The target is the 60S ribosome subunit biogenesis protein NIP7.

Target sequence: MRPLTEEETKVVFEKLANYIGRNIAYLVDNKEDPHVFRLQKDRVYYVSDKIAKFATSVARPNLMSVGICMGKFTKTGKFKLHVTSLSILSKYAKYKIWIKQNGEMPFLYGNHVLKAHIGRMSDDIPEHAGVIVYSMSDVPLGFGVSAKSTSETRNQQPTAISAFRQSDIGEYLREEDTLFT

Starting minibinder sequence: GLEEYERRLEEIIEKAERDPGEGTIEAERDILKLARELDRKEGEKIKTDPEWRKLFRRMIEVAWMLMKRIVELQ

Predicted structure:
């Protein structure tokens, strides 16, 4: 594992800021248990500074020994958040959408959130903002990007896309992902 | 059938509760295996049968609980 470069850090933090905004400070300024971002291959891990010092040559065992996989860099140098970041994103979420039962299964099988699926949403979501998607029972289901602002969404047809799915916990459970195993 | 998956899910939950450290890690691996098996074998029933859909929702809730606990152990 190595530190991120300045450019890599900018790309990762811009993506995170779309979901958690200024709360990113809580990830980097934890004086009691300092955490850092580390790269191994194309994957970015959020890990305690103490553990990062021991993990230089160790194979990837599990989340507890290596930290949380936040995502990976694409071939074009962009950063894609991975569903394993959901616990951090939901803890610090700026913008939330709660979907009705009729939208849960479509979302968990990879479809976007439609206007008709929304039960509640944050009052102040900008267009193209990072949103955390919840069930009406407050269970985080995944995350995506708003297609329109909150006010514009309220005026959309029932079949209009209100949020583009980026990741969901159903995909995580159905796919073999070495990040935890 | 459905009852077998429900029993296995309860065993996973009990493992995590019995041993919050190592048991939580093992339970997360087990829920991943169980979810993959369920999707492979019964995926069409999840889409069409309310009882199978209820089971899948509960598995999602358990997976979220375990993921949250693992992060808290970091």
């Amino acid at each position: 594992m190595r530190p991120l470069t300045e450019e890599e850090t900018k790309v990762v933090f811009e993506k995170l800021a779309n979901y958690i905004g200024r709360n990113i400070a809580y990830l980097v300024d934890n004086k009691e248990d300092p955490h850092v971002f580390r790269l191994q291959k194309d994957r970015v891990y959020y890990v305690s500074d103490k553990i990062a010092k021991f993990a230089t040559s160790v194979a990837r065992p599990n989340l507890m020994s290596v930290g949380i996989c936040m995502g990976k860099f694409t071939k074009t140098g962009k950063f894609k958040l991975h569903v394993t970041s959901l616990s951090i994103l939901s803890k610090y979420a700026k913008y939330k959408i709660w979907i009705k039962q009729n939208g849960e299964m479509p979302f968990l099988y990879g479809n976007h959130v439609l206007k008709a699926h929304i039960g509640r949403m944050s009052d102040d979501i900008p267009e193209h903002a990072g949103v955390i998607v919840y069930s009406m029972s407050d269970v985080p289901l995944g995350f995506g990007v708003s297609a329109k602002s909150t006010s514009e969404t309220r005026n959309q047809q029932p079949t209009a896309i209100s949020a583009f799915r980026q990741s969901d916990i159903g995909e995580y459970l159905r796919e073999e992902d070495t990040l935890f195993t | 059938g459905l009852e077998e998956y429900e029993r296995r899910l309860e065993e996973i939950i009990e493992k995590a509760e019995r041993d919050p450290g190592e048991g939580t890690i093992e339970a997360e691996r087990d829920i991943l295996k169980l979810a993959r098996e369920l999707d492979r074998k019964e995926g069409e029933k999840i889409k069409t049968d309310p009882e199978w859909r209820k089971l899948f929702r509960r598995m999602i809730e358990v997976a979220w609980m375990l993921m949250k606990r693992i992060v808290e152990l970091q």

Every structure and binding outcome here comes from computation, not experiment.

Step 1. Under Ile60Lys, the predicted affinity of this binder moves downward. Ile60, on binder helix 3, rests against the target's Ile169 and Leu173. The lysine variant cannot be placed reliably, so its contacts are unknown, but burying a charge among these hydrophobic side chains is a likely cost. The starting sequence remains the working design.

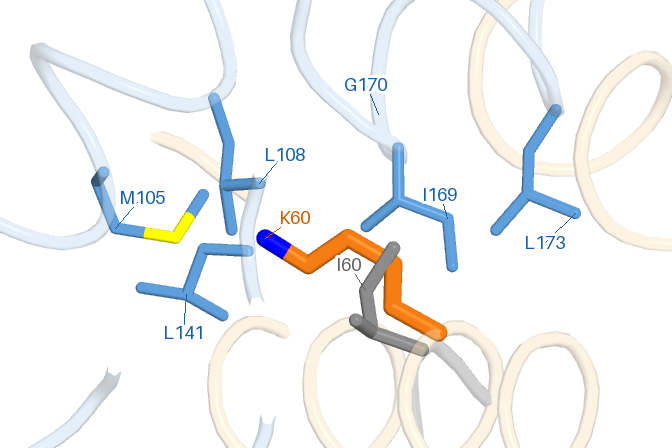
Ile60Lys is overlaid on the earlier pose near target Leu108, Ile169 and Leu173, with the old side chain gray, the new one orange and target residues blue. The close-ups each come from a single predicted structure, whose polar contacts are dashed; the text counts only contacts that most of the models share.

Step 2. Under Ile25Tyr/Arg53Trp, computed affinity for the target goes up sharply. On binder helix 2, Ile25 meets target Asn62, whereas Tyr25 meets Ser65. On helix 3, Arg53 touches target Met105, while Trp53 spreads across Glu104, Met105 and Leu108. The broad indole plausibly suits this partly hydrophobic helix face, though the step cannot divide the credit between the edits. Both enter the working design.

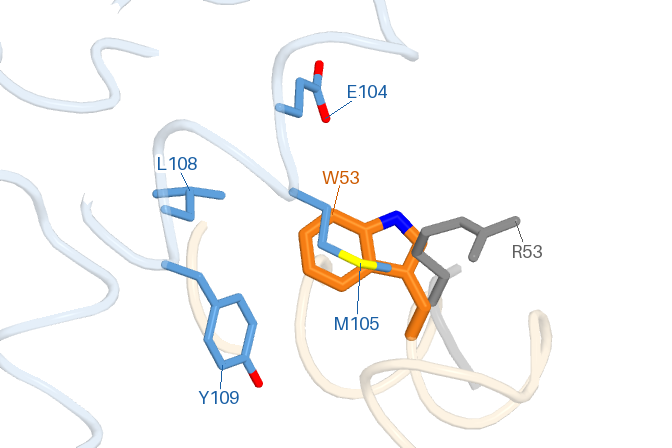
Arg53Trp is shown with target Glu104, Met105, Leu108 and Tyr109.

Step 3. Should Trp53Phe be adopted, the target is expected to be held much more weakly. Phenylalanine keeps the contacts with target Glu104 and Met105 but falls short of Leu108. Aromatic character alone appears insufficient, and the larger surface of tryptophan probably matters. Trp53 stays.

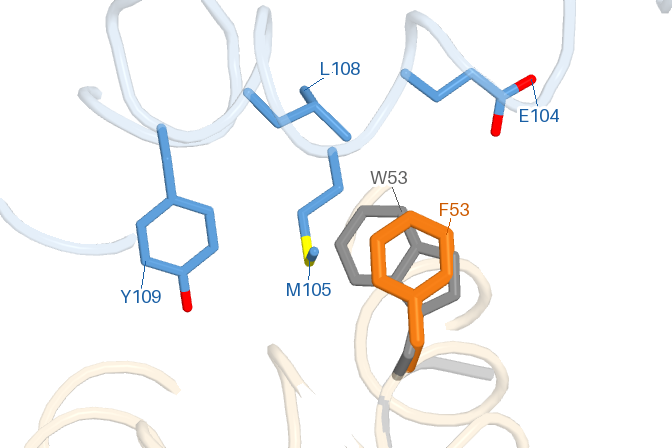
Trp53Phe is shown with target Glu104, Met105, Leu108 and Tyr109.

Step 4. With Arg36Leu, the modelled association with the target seems to deteriorate greatly. In the working design, Arg36 on helix 2 hydrogen-bonds to the backbone of target Tyr172, lies along Arg174 and forms a salt bridge with Glu175. Leu36 sits against target Arg174 and Glu176, with a backbone-to-backbone hydrogen bond to Leu173. Its side chain offers neither charge nor a hydrogen-bond donor, which likely leaves this acidic stretch poorly matched. Arg36 is kept.

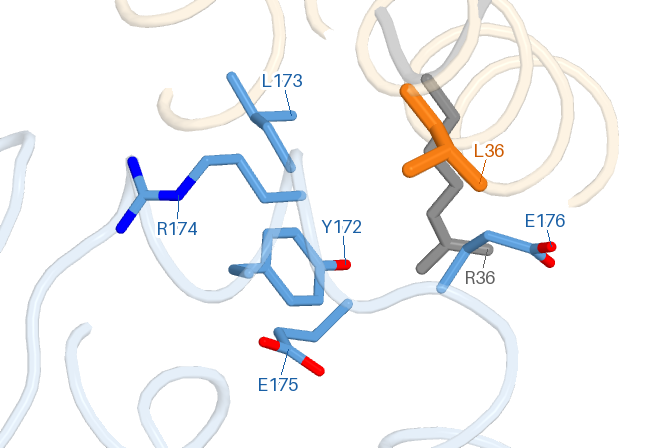
Arg36Leu appears beside the target stretch from Tyr172 to Glu176.

Step 5. Per the model, Gln74Ala probably lowers affinity for the target by a wide margin. Gln74, the binder's C-terminal residue, nestles against target Gly67 and Ile68, while alanine only grazes His35 and Ile68. The longer side chain seems necessary to reach this patch. A new hydrogen bond elsewhere, from binder Asp39 to target Tyr109, does not compensate, and the edit is dropped.

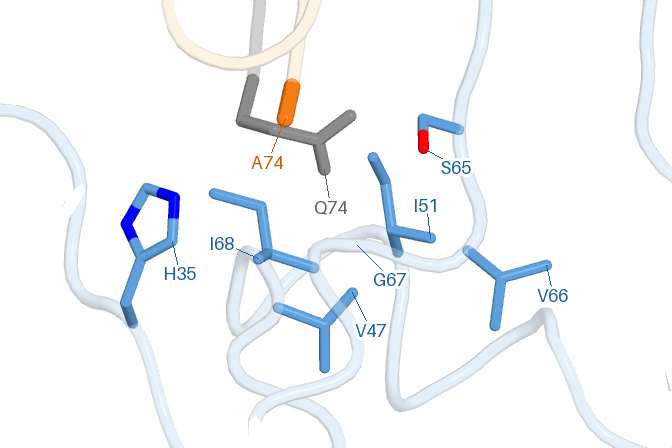
Gln74Ala is drawn with target His35, Gly67, Ile68 and their neighbours.

Step 6. Under Tyr25Thr, the binder's predicted affinity moves steeply downward. Tyrosine leans on target Ser65, and the smaller threonine meets Met64 instead. Binder Met67 also loses target Thr84, and binder Gln74 loses target Ile68, which suggests that the ring helps seat this end of the binder. The working design retains Tyr25.

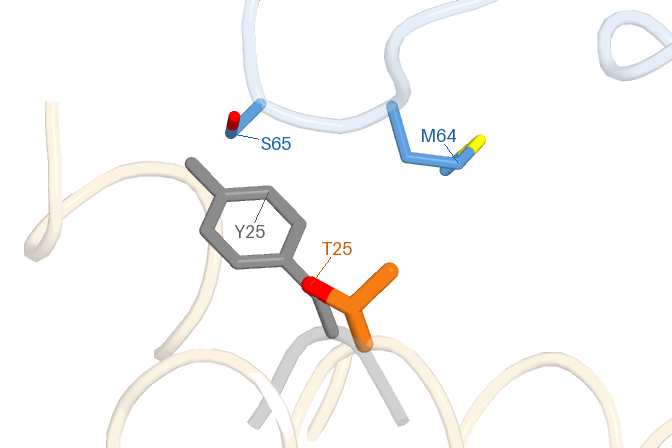
Tyr25Thr is shown beside target Met64 and Ser65.

Step 7. Under Val71Ala, computed affinity for the target goes up. Val71, near the end of helix 3, presses against target Ile68, whereas alanine just brushes Ile68 and Ser87. Lighter contact does not itself explain the gain. Alanine may relieve crowding, or its stronger helical preference may steady the end of the helix. Ala71 is carried forward.

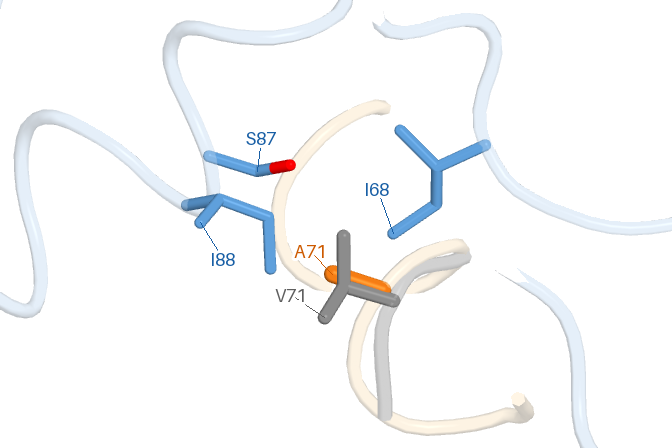
Val71Ala appears with target Ile68, Ser87 and Ile88.

Step 8. Should Trp64Leu be adopted, the model predicts a far weaker hold on the target. Trp64, in the middle of helix 3, spans target Leu86 and Ser87 on a helix and Val139 and Pro140 on a loop. Leucine keeps Pro140 and picks up Ile169 but gives up the rest. It is hydrophobic, yet apparently too small to bridge helix and loop as the indole does. Trp64 remains.

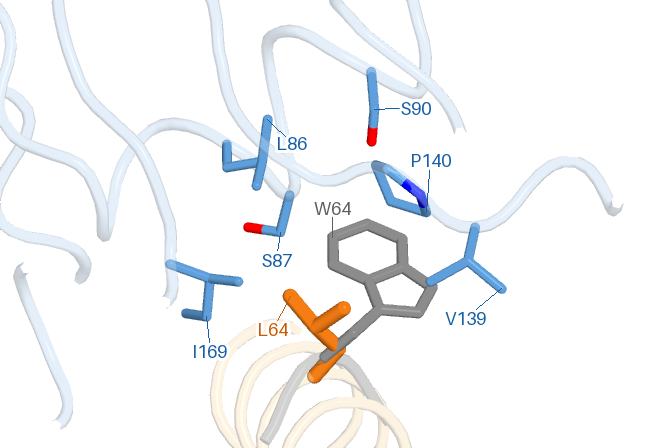
Trp64Leu is shown among target Leu86, Ser87, Val139, Pro140 and Ile169.

Step 9. With Glu28Leu, the predicted association seems to deteriorate markedly. Glu28 on helix 2 hydrogen-bonds to target Tyr172. The leucine side chain cannot accept that bond and makes only glancing contact with the tyrosine. The missing polar partner is the likely cost, and a new contact between binder Leu32 and target Phe180 does not repay it. Glu28 stays.

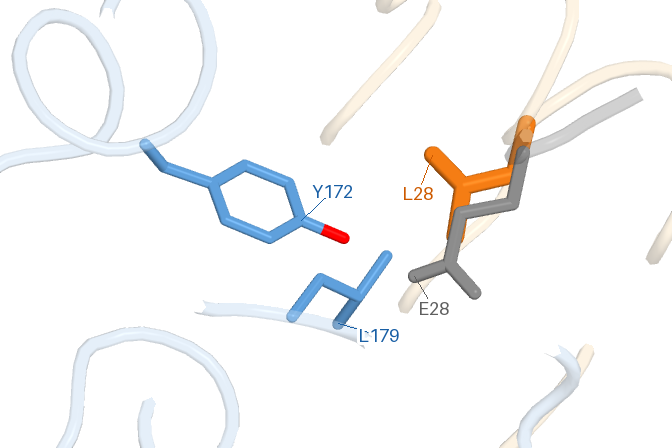
Glu28Leu is drawn beside target Tyr172 and Leu179.

Step 10. Per the model, Arg18Lys/Lys47Pro probably lowers affinity substantially. Position 18, on helix 1, has no consistent contact with the target as either residue. Lys47, at the end of helix 2, lies against target Met105 and Tyr109, and proline retains only Tyr109. Proline also lacks a backbone amide hydrogen and may distort the helix end. That makes it the likelier cause, although the edits are not tested apart. Neither is kept.

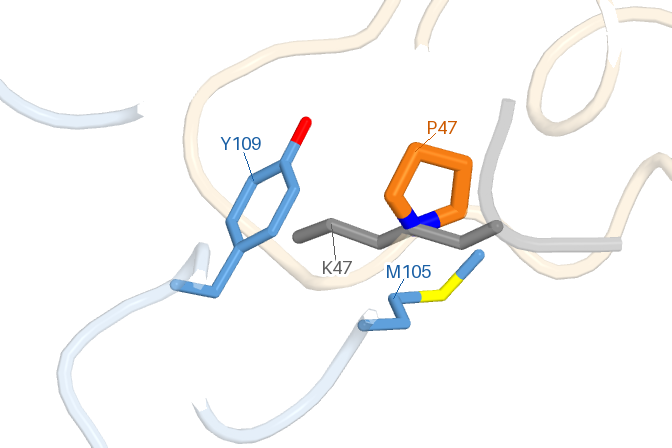
Lys47Pro is shown with target Met105 and Tyr109.

Step 11. Under Phe56Leu, the computed affinity of this binder moves far downward. Phe56 on helix 3 touches both Tyr109 and Leu173, which belong to separate target helices. Leucine reaches only Tyr109, suggesting that the length and flat face of a ring help fill the space between them. The working design is unchanged.

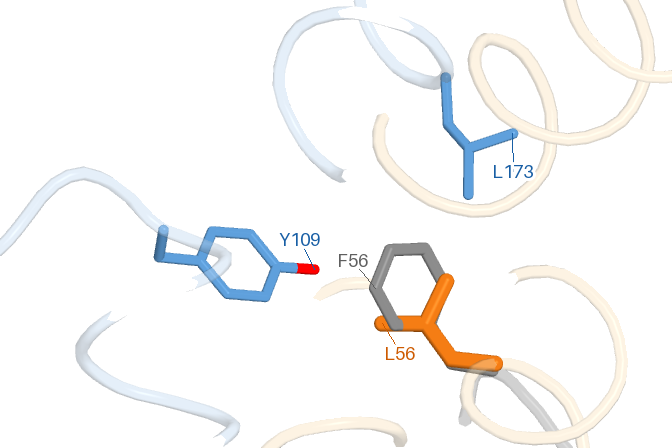
Phe56Leu appears with target Tyr109 and Leu173.

Step 12. Under Met59Lys/Trp64Val, predicted affinity for the target goes down heavily. On helix 3, Met59 only skims target Leu173, while Lys59 makes fuller contact and brings a charge near that hydrophobic residue. Val64 keeps target Val139 and Pro140 and adds Ile169, but loses Leu86 and Ser87, as leucine does in step 8. Binder Phe56 and Ile60 also lose target Leu173. Either edit could contribute, and both are set aside.

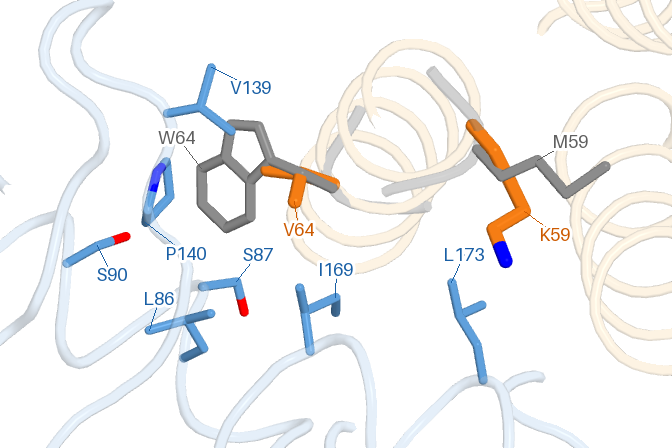
Met59Lys/Trp64Val is shown with target Leu86, Ser87, Val139, Pro140, Ile169 and Leu173.

Step 13. Should Phe56Tyr be adopted, the target is expected to be held about equally tightly. Tyrosine preserves phenylalanine's contacts with target Tyr109 and Leu173, and its hydroxyl brings no evident benefit. Alongside the leucine result, this points to the ring as the useful feature. Phe56 remains in the working design.

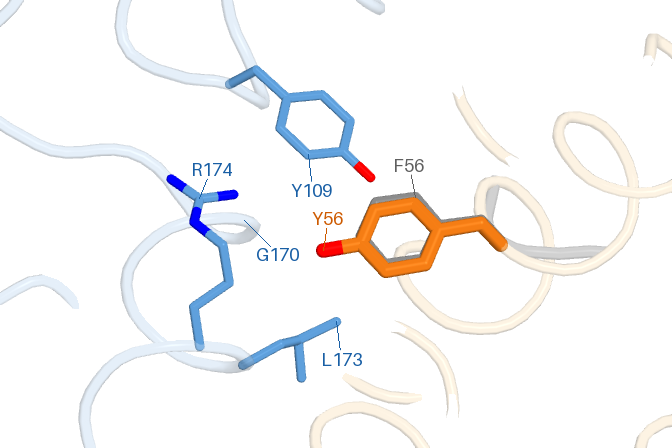
Phe56Tyr is drawn with target Tyr109, Gly170, Leu173 and Arg174.

Step 14. With Ile60Val, the modelled association of this binder with the target seems to improve. Isoleucine contacts target Leu108, Ile169 and Leu173, and valine, shorter by one carbon, keeps Leu108 and Ile169. The contacts alone do not account for the improvement. A slightly smaller side chain may fit more easily while preserving the hydrophobic character that lysine lacks. Val60 joins the working design.

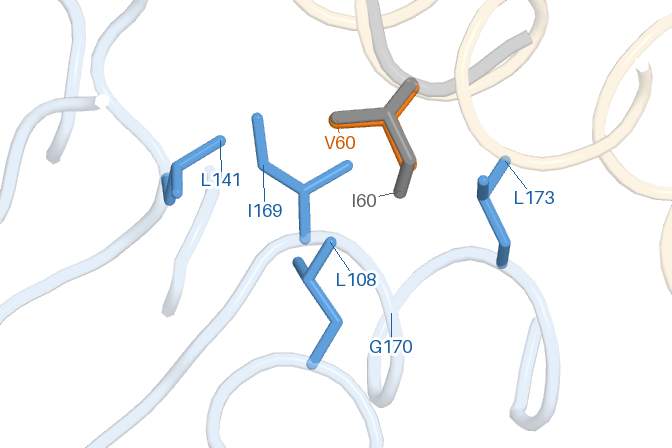
Ile60Val appears among target Leu108, Leu141, Ile169 and Leu173.

Step 15. Per the model, Phe56Asn/Ile70Leu probably lowers affinity for the target. Phe56 now rests on target Leu173, whereas the small, polar asparagine finds no lasting contact. Position 70, further along helix 3, has no regular target partner before or after. Binder Arg57 shifts from target Glu104 to Gln101, and binder Val60 loses target Leu108. Removal of the ring is a plausible cause, but it is not isolated here. Neither edit is retained.

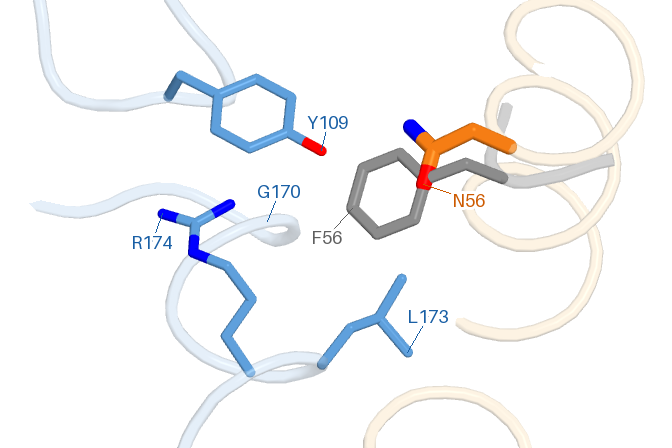
Phe56Asn is shown with target Tyr109, Gly170, Leu173 and Arg174.

Step 16. Under Ile31Met/Phe56Ile, the binder's predicted affinity moves sharply downward. On helix 2, Met31 settles against target Leu173, which Ile31 hardly reaches. Ile56, however, loses phenylalanine's contact with Leu173 and finds no stable replacement. Binder Ile46, Arg57 and Val60 also lose their packing against target Tyr109, Glu104 and Leu108, respectively. The result fits a preference for a ring at position 56, though Met31 may share the responsibility. Both edits are dropped.

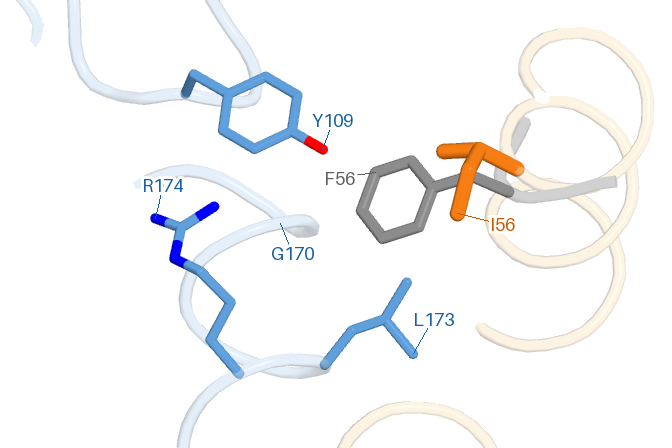
Phe56Ile is drawn with target Tyr109, Gly170, Leu173 and Arg174.

The best design overall is the working design from step 14. It carries Ile25Tyr/Arg53Trp/Ile60Val/Val71Ala, has a confidently modelled interface and is predicted to bind far better than the start.

Final sequence: GLEEYERRLEEIIEKAERDPGEGTYEAERDILKLARELDRKEGEKIKTDPEWWKLFRRMVEVAWMLMKRIAELQ

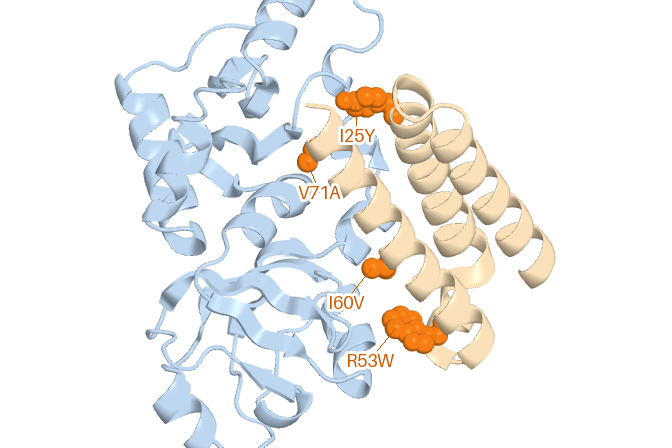
The whole final complex is shown with the target pale blue, the binder pale orange and the side chains that differ from the start as orange spheres.

Against NIP7, the predictions favor a binder whose helix 3 presents a row of aromatic side chains. Tryptophan is preferred at position 53, against target Glu104 and Met105, and at position 64, across target Leu86, Ser87, Val139 and Pro140. Position 56, beside target Leu173, takes phenylalanine or tyrosine about equally well. Other sites on this helix do better with less bulk: valine at 60, against target Leu108 and Ile169, and alanine at 71, near target Ile68.

Around that core, the predictions favor side chains with reach and polar groups. Binder Tyr25 lies on target Ser65, binder Glu28 hydrogen-bonds to target Tyr172, and binder Arg36 sits by the target's acidic Glu175 and Glu176. Binder Gln74 hydrogen-bonds to the backbone of target Gly67 in the final model. The predictions disfavor shrinking the aromatic residues, placing lysine at position 60, and swapping the polar side chains at 28, 36 or 74 for aliphatic ones. Proline at 47 and lysine at 59 also look unfavorable, with less certainty because each is seen only alongside another edit.